The surface that this binder covers on its target, a bacterial antitoxin, is a patch of β-strands bordered by helices and loops. It mixes exposed aromatic rings with charged side chains and open backbone. The binder is an antibody Fv, with each chain numbered sequentially. None of these binders has been made or assayed, and every structure and binding effect is computed.

Target sequence: MMNNFYYWLQRELEQELSKVYKKIHRTAIFRDRFYIWFLNNEDSISIPLNVMKSIYDNGKSIKELSSLIDDAYLARIKK

Starting design: VH: QVQLVQSGAEVKKPGASVKVSCKASGYNIRDDAVTWVRQAPGQGLEWMGWILSKFDEKNYAQRLQGRVTMTTDTSTSTAYMELRSLRSDDTAVYYCARDTMMGLRGYEDEDYPWGQGTLVTVSS VL: DIQMTQSPSSLSASVGDRVTITCRASQSIDFNLNWYQQKPGKAPKLLISAASRLQSGVPSRFSGSGSGTDFTLTISSLQPDDFATYYCQQGLYAESTFGQGTKLEIK

A model of the two together, with the target as the first chain:
Amino acid sequence: MMNNFYYWLQRELEQELSKVYKKIHRTAIFRDRFYIWFLNNEDSISIPLNVMKSIYDNGKSIKELSSLIDDAYLARIKK
Amino acid sequence: QVQLVQSGAEVKKPGASVKVSCKASGYNIRDDAVTWVRQAPGQGLEWMGWILSKFDEKNYAQRLQGRVTMTTDTSTSTAYMELRSLRSDDTAVYYCARDTMMGLRGYEDEDYPWGQGTLVTVSS
Amino acid sequence: DIQMTQSPSSLSASVGDRVTITCRASQSIDFNLNWYQQKPGKAPKLLISAASRLQSGVPSRFSGSGSGTDFTLTISSLQPDDFATYYCQQGLYAESTFGQGTKLEIK
Repeated sequence: MMNNFYYWLQRELEQELSKVYKKIHRTAIFRDRFYIWFLNNEDSISIPLNVMKSIYDNGKSIKELSSLIDDAYLARIKK
Repeated sequence: QVQLVQSGAEVKKPGASVKVSCKASGYNIRDDAVTWVRQAPGQGLEWMGWILSKFDEKNYAQRLQGRVTMTTDTSTSTAYMELRSLRSDDTAVYYCARDTMMGLRGYEDEDYPWGQGTLVTVSS
Repeated sequence: DIQMTQSPSSLSASVGDRVTITCRASQSIDFNLNWYQQKPGKAPKLLISAASRLQSGVPSRFSGSGSGTDFTLTISSLQPDDFATYYCQQGLYAESTFGQGTKLEIK
């Protein structure tokens, strides 16, 4: 159900990301994207919600998620 | 406390433009989406678009594409909606609102207020 | 484009009644549905987000339920202050849509 996916995004995901990324300020869903704000405010990213759902459905791979976050961060700083 | 205060009522002729302002206090307007909604007399709510300036993201209702521009000025904590090429059926009360984010961390007690509305009357 | 259809368009009810308003989406919107209350001459007020999340300061007699395409707003015991028009709104995709509204009149 959608409740289990949202619970993962809210509770479990941040715990795992904190092991890799130093500090997360906020997370939220808006429209069709998942948003992460890091503490220095300029390091903020978004990932399509359907991509997050795919990771959830396919075993919740933290390694795959970390790769996506790194790619999103690199894409943002090239702007 | 979170508040949105809009500019005053305007009367316009067809073909003109209008720019409505929406000043936010009590939160950082950059971090949350501002949505614009209008309501013609006696009618329901019509979504116009949103802007999320932290991420340089915005989206407009398809029927308004080409006529609407939404911007923010974070230094004054003010959002703007400009509607061009006005027609008589653009007569409405225009609202700004702090759009709902489904906050997962750091949002548990947030308010999502609307501005008081700005009447724009378009008449020949 | 996702169409949102509210039922009924209007109703009259007495203080103390249980009132149910429905909202149907033309395709699945998961839980991405808001309910708003609007009183004459005033801006809408958010009552419920994410189909069932009651906003701070909203009386507990209001509740929301549903997912996918069918959603319900319930007022368990109608009060005089509840006279208003109610709107649902889907917010799943970049474009959002409102239902046409339900006018609730107190007998």

In the starting model, the antibody's CDR-H2 loop lies over the target's Y35 and W37, while CDR-H3 runs along the target strand from R26 to F30. The light chain meets the target's Y6, R31 and D32. Each mutant is built on the current lead, initially the starting design, and compared with it.

## Heavy-chain 58 and 110

What happens if we combine heavy-chain K58→T in CDR-H2 with E110→Y in CDR-H3?

Prediction: The effect is about neutral, and the lead stays. Neither lysine nor threonine at position 58 keeps hold of the target. E110 only grazes the target's R26, whereas tyrosine lies against it. Aromatic rings often pair well with arginine, but here the added contact brings no evident gain.

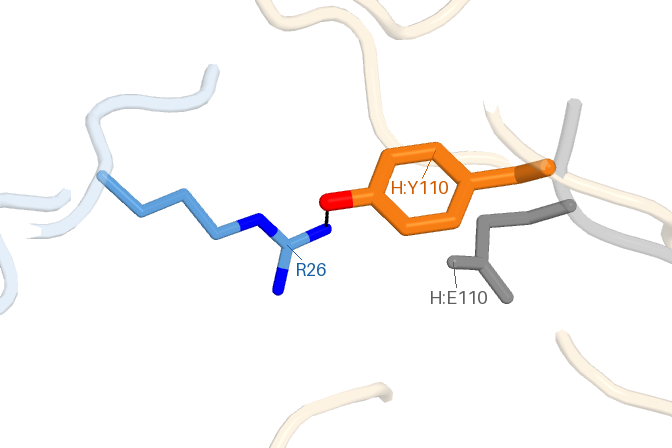
Heavy-chain E110→Y beside the target's R26, with the old side chain gray, the new one orange and the target blue. Only one of the repeated predictions is pictured each time, with dashes for its possible hydrogen bonds; the text goes by what most predictions agree on, which may be fewer bonds.

## Heavy-chain 33 and 102

How does the binder respond to heavy-chain A33→E in CDR-H1 and M102→W in CDR-H3?

Prediction: The effect is strongly negative. In the lead, A33 rests against the target's F30, while M102 touches Y6 and I29 and forms a backbone hydrogen bond with I29. The mutant cannot be placed reliably, so its contacts are unknown. A charge beside a hydrophobic ring could be costly, as could a rigid indole in place of flexible methionine.

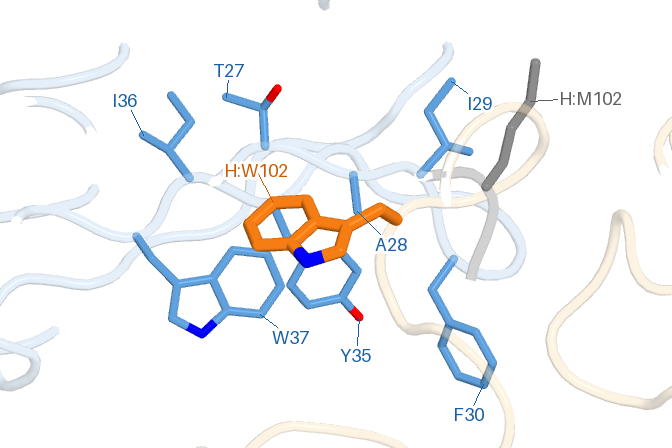
Heavy-chain M102→W, laid onto the lead's pose, near the target's I29, F30, Y35 and W37.

## Heavy-chain 31 and 107

What about heavy-chain D31→K in CDR-H1 together with Y107→N in CDR-H3?

Prediction: A large negative effect follows. D31 only brushes the target's W37 in the lead, but Y107 spreads across R26, A28 and W37. No dependable pose emerges for the mutant. Asparagine probably cannot cover what the ring covers, and lysine would bring positive charge toward the target's R26, so either mutation may be responsible.

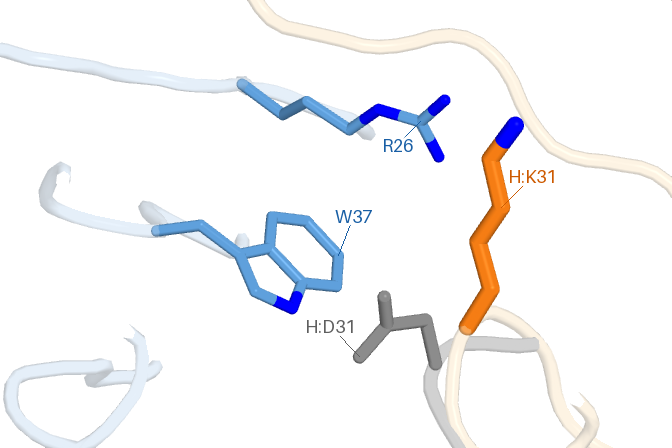
Heavy-chain D31→K, laid onto the lead's pose, with the target's R26 and W37.

## Heavy-chain 105 and light-chain 93

Suppose we make heavy-chain R105→Y in CDR-H3 and light-chain Y93→F in CDR-L3. Which way does it go?

Prediction: The effect is negative. R105 forms a salt bridge with the target's E14 and a backbone hydrogen bond with T27, while light-chain Y93 bonds to R31 through its backbone. The mutant's placement is uncertain. Phenylalanine could keep that backbone bond, but tyrosine cannot make a salt bridge, which makes position 105 the likelier, though unproven, cause.

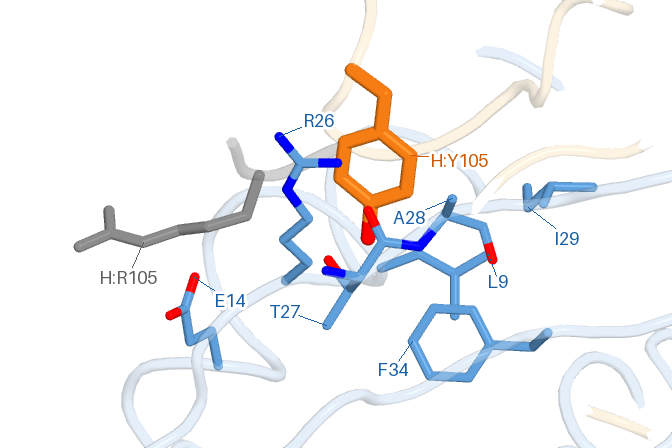
Heavy-chain R105→Y, laid onto the lead's pose, near the target's E14, R26 and T27.

## Heavy-chain 102 and light-chain 31

What do heavy-chain M102→V and light-chain F31→Q, in CDR-L1, do together?

Prediction: This pair has a strongly negative effect. Both original side chains lean on the target's Y6, and light-chain F31 also reaches M2. Again the model settles on no trustworthy pose. A shorter valine and a polar glutamine may strip the hydrophobic cover from Y6. Both larger and smaller residues at heavy-chain 102 have now fared badly, although each came with another mutation.

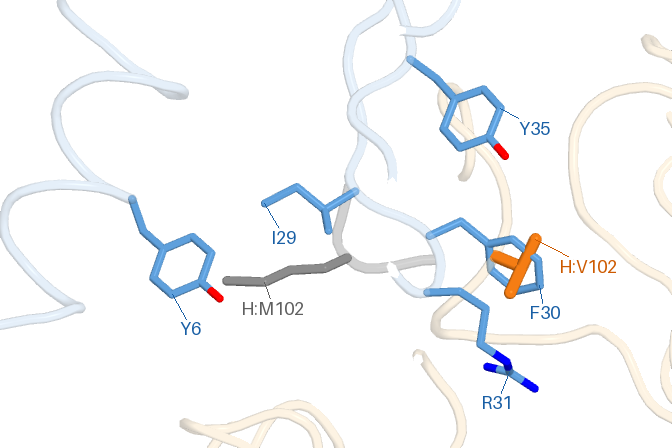
Heavy-chain M102→V, laid onto the lead's pose, near the target's Y6, I29 and F30.

## Light-chain 92

What does light-chain L92→K in CDR-L3 do on its own?

Prediction: The effect is positive, and this mutant becomes the current lead. Leucine contributes only a backbone hydrogen bond to the target's D32. That bond is not seen in this model, but lysine forms a hydrogen bond with Y6. A long side chain with a polar tip plausibly suits this edge of the site better than a hydrophobic one with no partner.

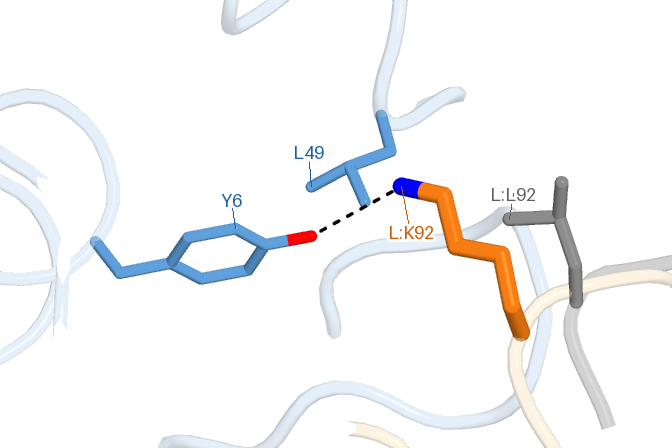
Light-chain L92→K with the target's Y6 and L49.

## Heavy-chain 106 and light-chain 96

With K92 in place, how do heavy-chain G106→T in CDR-H3 and light-chain S96→N in CDR-L3 fare?

Prediction: Their effect is large and negative. The backbone of G106 bonds to the target's R26, and S96 skims R31, but neither replacement holds a contact. Elsewhere, heavy-chain F55 leaves the target's S46, heavy-chain R105 stops resting against E14, and light-chain Y93 loses its bond to R31. Threonine may forbid a loop shape that glycine allows, though asparagine could also disturb its neighbours.

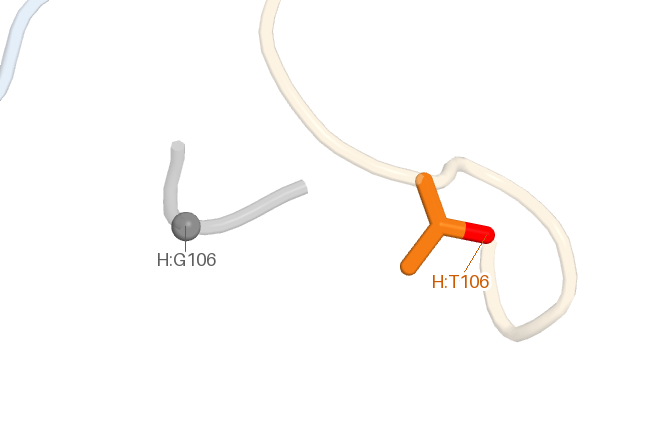
Heavy-chain G106→T, with the old binder laid onto the new pose and no target residue near enough to draw.

## Light-chain 91

What follows from light-chain G91→Y in CDR-L3?

Prediction: The effect comes out negative. Glycine hardly reaches the target's R31, and tyrosine does settle against it. However, heavy-chain L104 loses the target's L9 and I29, and heavy-chain F55 loses S46. The ring seems to gain its local contact by disturbing the fit of the heavy chain.

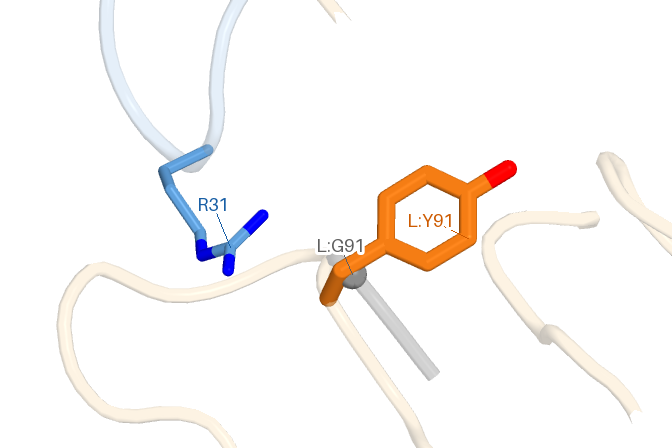
Light-chain G91→Y beside the target's R31.

## Heavy-chain 52 and 104

What if heavy-chain L52→F in CDR-H2 is paired with L104→G in CDR-H3?

Prediction: The effect is positive, and both mutations enter the current lead. L52 touches only the target's Y35, whereas phenylalanine reaches F30, Y35 and W37, a natural setting for another aromatic ring. G104 gives up leucine's side-chain contacts with L9, Q10, T27, I29 and F34 but keeps the backbone hydrogen bond to T27.

Nearby, the backbone of heavy-chain G103 gains a bond to the target's Q10, and heavy-chain K54 meets W37. Less helpfully, heavy-chain R105 no longer rests against E14, and heavy-chain R98 approaches the like-charged R26. Glycine may let the loop settle, or phenylalanine may simply outweigh the lost leucine.

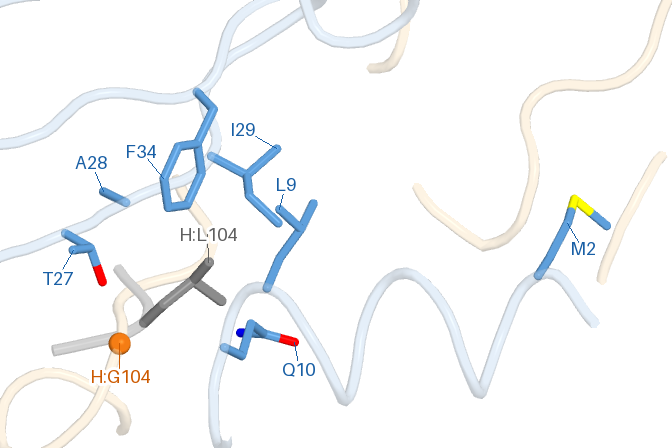
Heavy-chain L104→G among the target's L9, Q10, T27, I29 and F34.

## Heavy-chain 32 and 54

Where do heavy-chain D32→N in CDR-H1 and K54→R in CDR-H2 take us?

Prediction: This mutant shows a positive effect and takes over as the current lead. N32 gives up aspartate's salt bridge with the target's R26 and finds no lasting partner. R54 retains lysine's contact with N41 and its backbone bond to R76. It adds S44 but loses W37 and the hydrogen bond to the N41 backbone.

Heavy-chain D31 now touches and hydrogen-bonds to the target's W37. Light-chain K92 recovers its bond to Y6, which had lapsed, and heavy-chain R98 no longer crowds R26. These indirect changes may outweigh the lost salt bridge, but neither mutation can be credited alone.

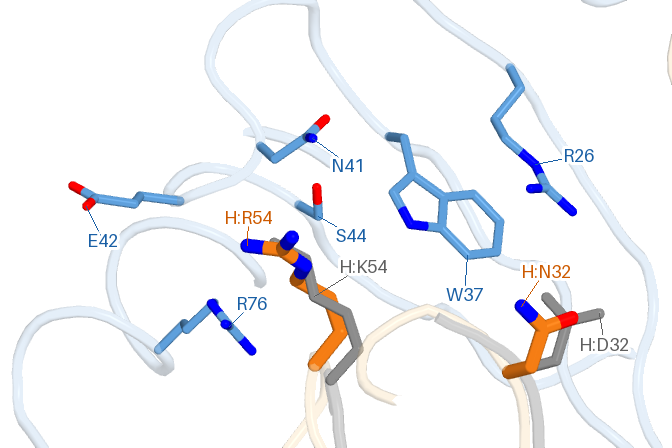
Heavy-chain K54→R and D32→N with the target's R26, W37, N41, S44 and R76.

## Heavy-chain 101

What is the result of heavy-chain M101→L in CDR-H3?

Prediction: There is essentially no change, so the lead keeps methionine. M101 touches the target's A28 and F30, while leucine retains only F30. Heavy-chain R54 also picks up a bond to the target's N41 backbone. Either hydrophobic side chain appears adequate for covering F30.

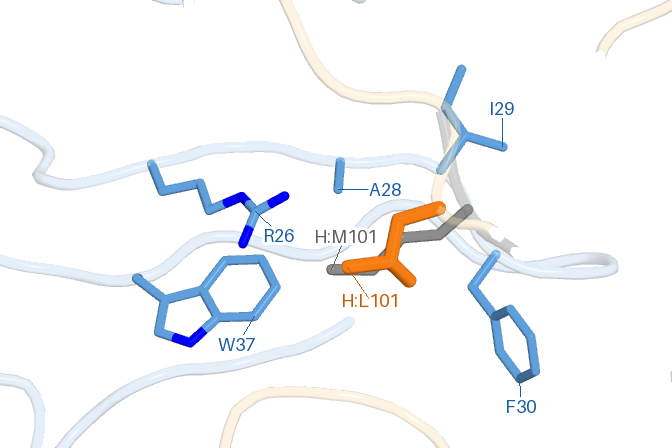
Heavy-chain M101→L near the target's A28, F30 and W37.

## Heavy-chain 55 and 101

And if we try heavy-chain F55→G in CDR-H2 with M101→I?

Prediction: Here the effect is negative. F55 covers the target's Y35, W37, S44 and I45, whereas glycine just grazes Y35. Heavy-chain D31 also loses W37, and R54 loses its bond to the target's R76. I101 keeps F30 and leaves A28, which heavy-chain Y107 now touches. Since isoleucine's contacts resemble those of the tolerated leucine, the missing ring is the more probable cause.

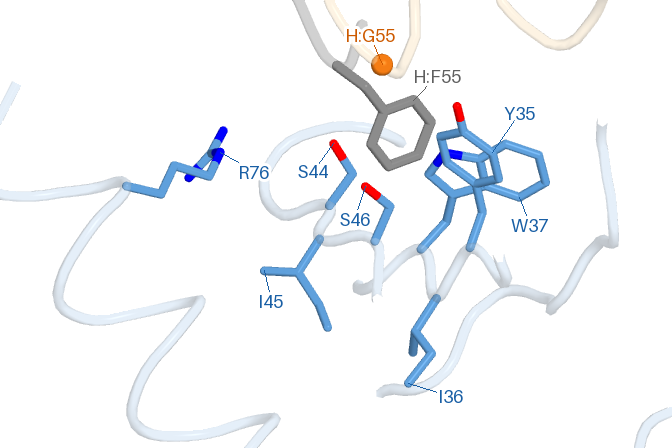
Heavy-chain F55→G with the target's Y35, W37, S44 and I45.

## Heavy-chain 57

How does heavy-chain E57→Y in CDR-H2 compare with the lead?

Prediction: Its effect is negative. Glutamate forms a salt bridge with the target's R33 and hydrogen bonds with Y35 and S46. Tyrosine lies against R33 and Y35 and keeps the S46 bond, but forfeits the salt bridge and the Y35 bond. Heavy-chain R54 also loses the target's S44 and R76, light-chain D30 loses its bond to Y6, and heavy-chain R98 nears R26 again. This spot seems to need a negative charge more than extra surface.

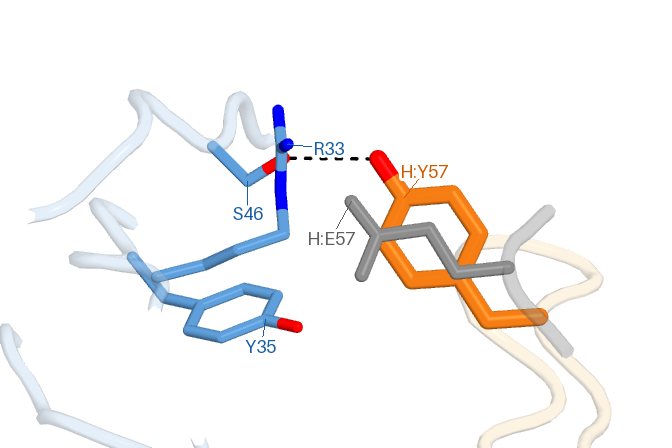
Heavy-chain E57→Y with the target's R33, Y35 and S46.

## Heavy-chain 54 and 55

What happens when heavy-chain R54→K restores lysine and F55→Y adds a hydroxyl next door?

Prediction: The pair produces a large negative effect. K54 regains the target's W37 and the bond to the N41 backbone, keeping S44 and R76. Y55 retains Y35, S44 and I45 but trades W37 for S46. Heavy-chain D31 no longer rests on W37, and E57 loses its packing with Y35 and its bond to S46.

New links from the heavy-chain M102 backbone to the target's Q10, and from heavy-chain E110 to R26, do not compensate. The hydroxyl may displace the ring and disturb E57, but lysine could share the blame, and the contacts hardly explain so large a drop.

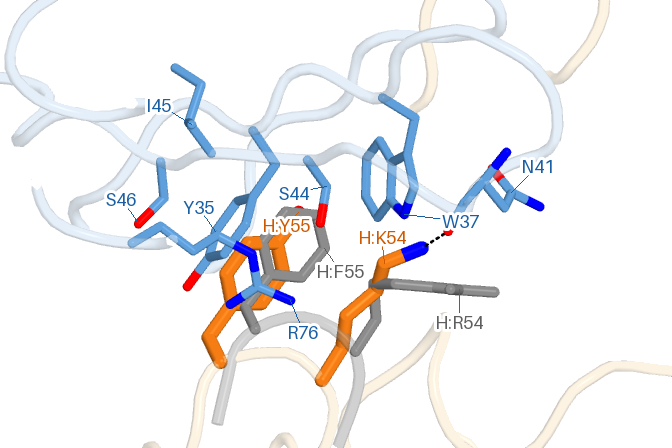
Heavy-chain F55→Y and R54→K near the target's Y35, W37, N41, S44 and S46.

## Heavy-chain 50 and 55

What should we expect from heavy-chain W50→S and F55→L, both in CDR-H2?

Prediction: The effect is sharply negative. W50 lies against the target's F30 and R31, while serine offers only a hydrogen bond to R31. L55 touches F30 and Y35 but abandons W37, S44 and I45. The whole binder shifts, with heavy-chain D31 leaving W37 and F52 leaving Y35. Heavy-chain Y107 gains a bond to the target's R26 and contact with A28, and light-chain K92 settles against D32. Removing both rings probably costs more than these contacts return.

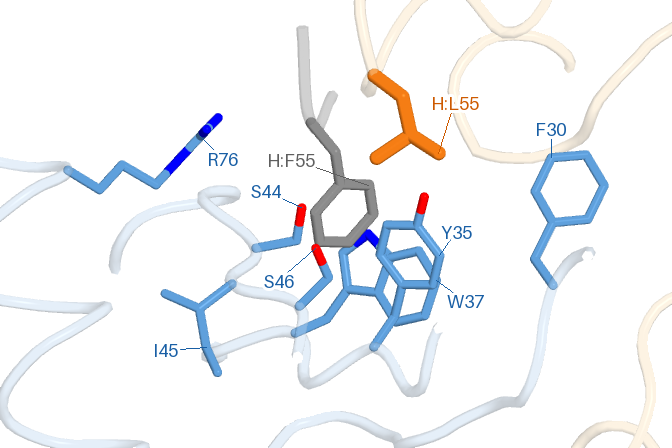
Heavy-chain F55→L with the target's F30, Y35, W37, S44 and I45.

## What this target wants

The best design overall carries light-chain L92→K and heavy-chain L52→F, L104→G, D32→N and K54→R. Its predicted binding is much better than that of the starting design, with moderate confidence in the modelled interface.

Final design: VH: QVQLVQSGAEVKKPGASVKVSCKASGYNIRDNAVTWVRQAPGQGLEWMGWIFSRFDEKNYAQRLQGRVTMTTDTSTSTAYMELRSLRSDDTAVYYCARDTMMGGRGYEDEDYPWGQGTLVTVSS VL: DIQMTQSPSSLSASVGDRVTITCRASQSIDFNLNWYQQKPGKAPKLLISAASRLQSGVPSRFSGSGSGTDFTLTISSLQPDDFATYYCQQGKYAESTFGQGTKLEIK

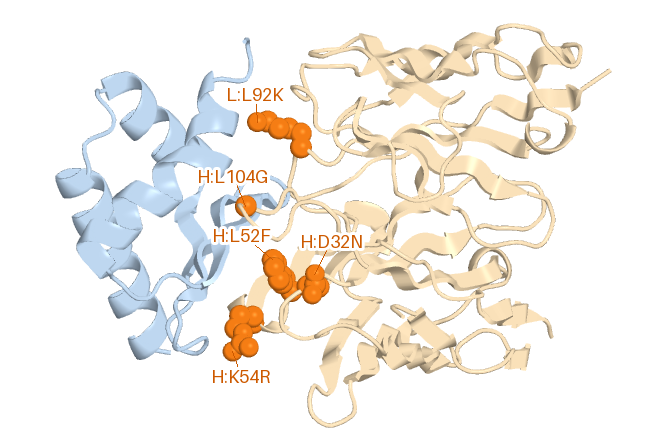
The final complex, with the target pale blue, the binder pale orange and the side chains that differ from the start as orange spheres.

The predictions favor covering the target's F30, Y35 and W37 with aromatic rings, supplied by heavy-chain W50, F52 and F55. Small A33 and a hydrophobic methionine or leucine at heavy-chain 101 complete the cover of F30. Around this core they favor acids facing arginines, with heavy-chain E57 opposite the target's R33 and, though never varied, D99 opposite R31. Heavy-chain D31 bonds to W37, and R54 lies along N41 and S44.

In CDR-H3, the favored design uses the backbone of M102, G103 and G104 to bond to the target's I29, Q10 and T27, and sets Y107 against H25 and R26. The target's Y6 receives hydrophobic contact from heavy-chain M102 and light-chain F31, and hydrogen bonds from light-chain D30 and K92.

The clearest changes to avoid, each modelled alone, are tyrosine at light-chain 91 and tyrosine in place of heavy-chain E57. Paired mutations also argue, less decisively, against replacing heavy-chain A33, W50, F55, M102, R105, G106 or Y107, or light-chain F31, and against a positive charge at heavy-chain 31. Overall, the predictions favor a new contact only when the surrounding fit survives it.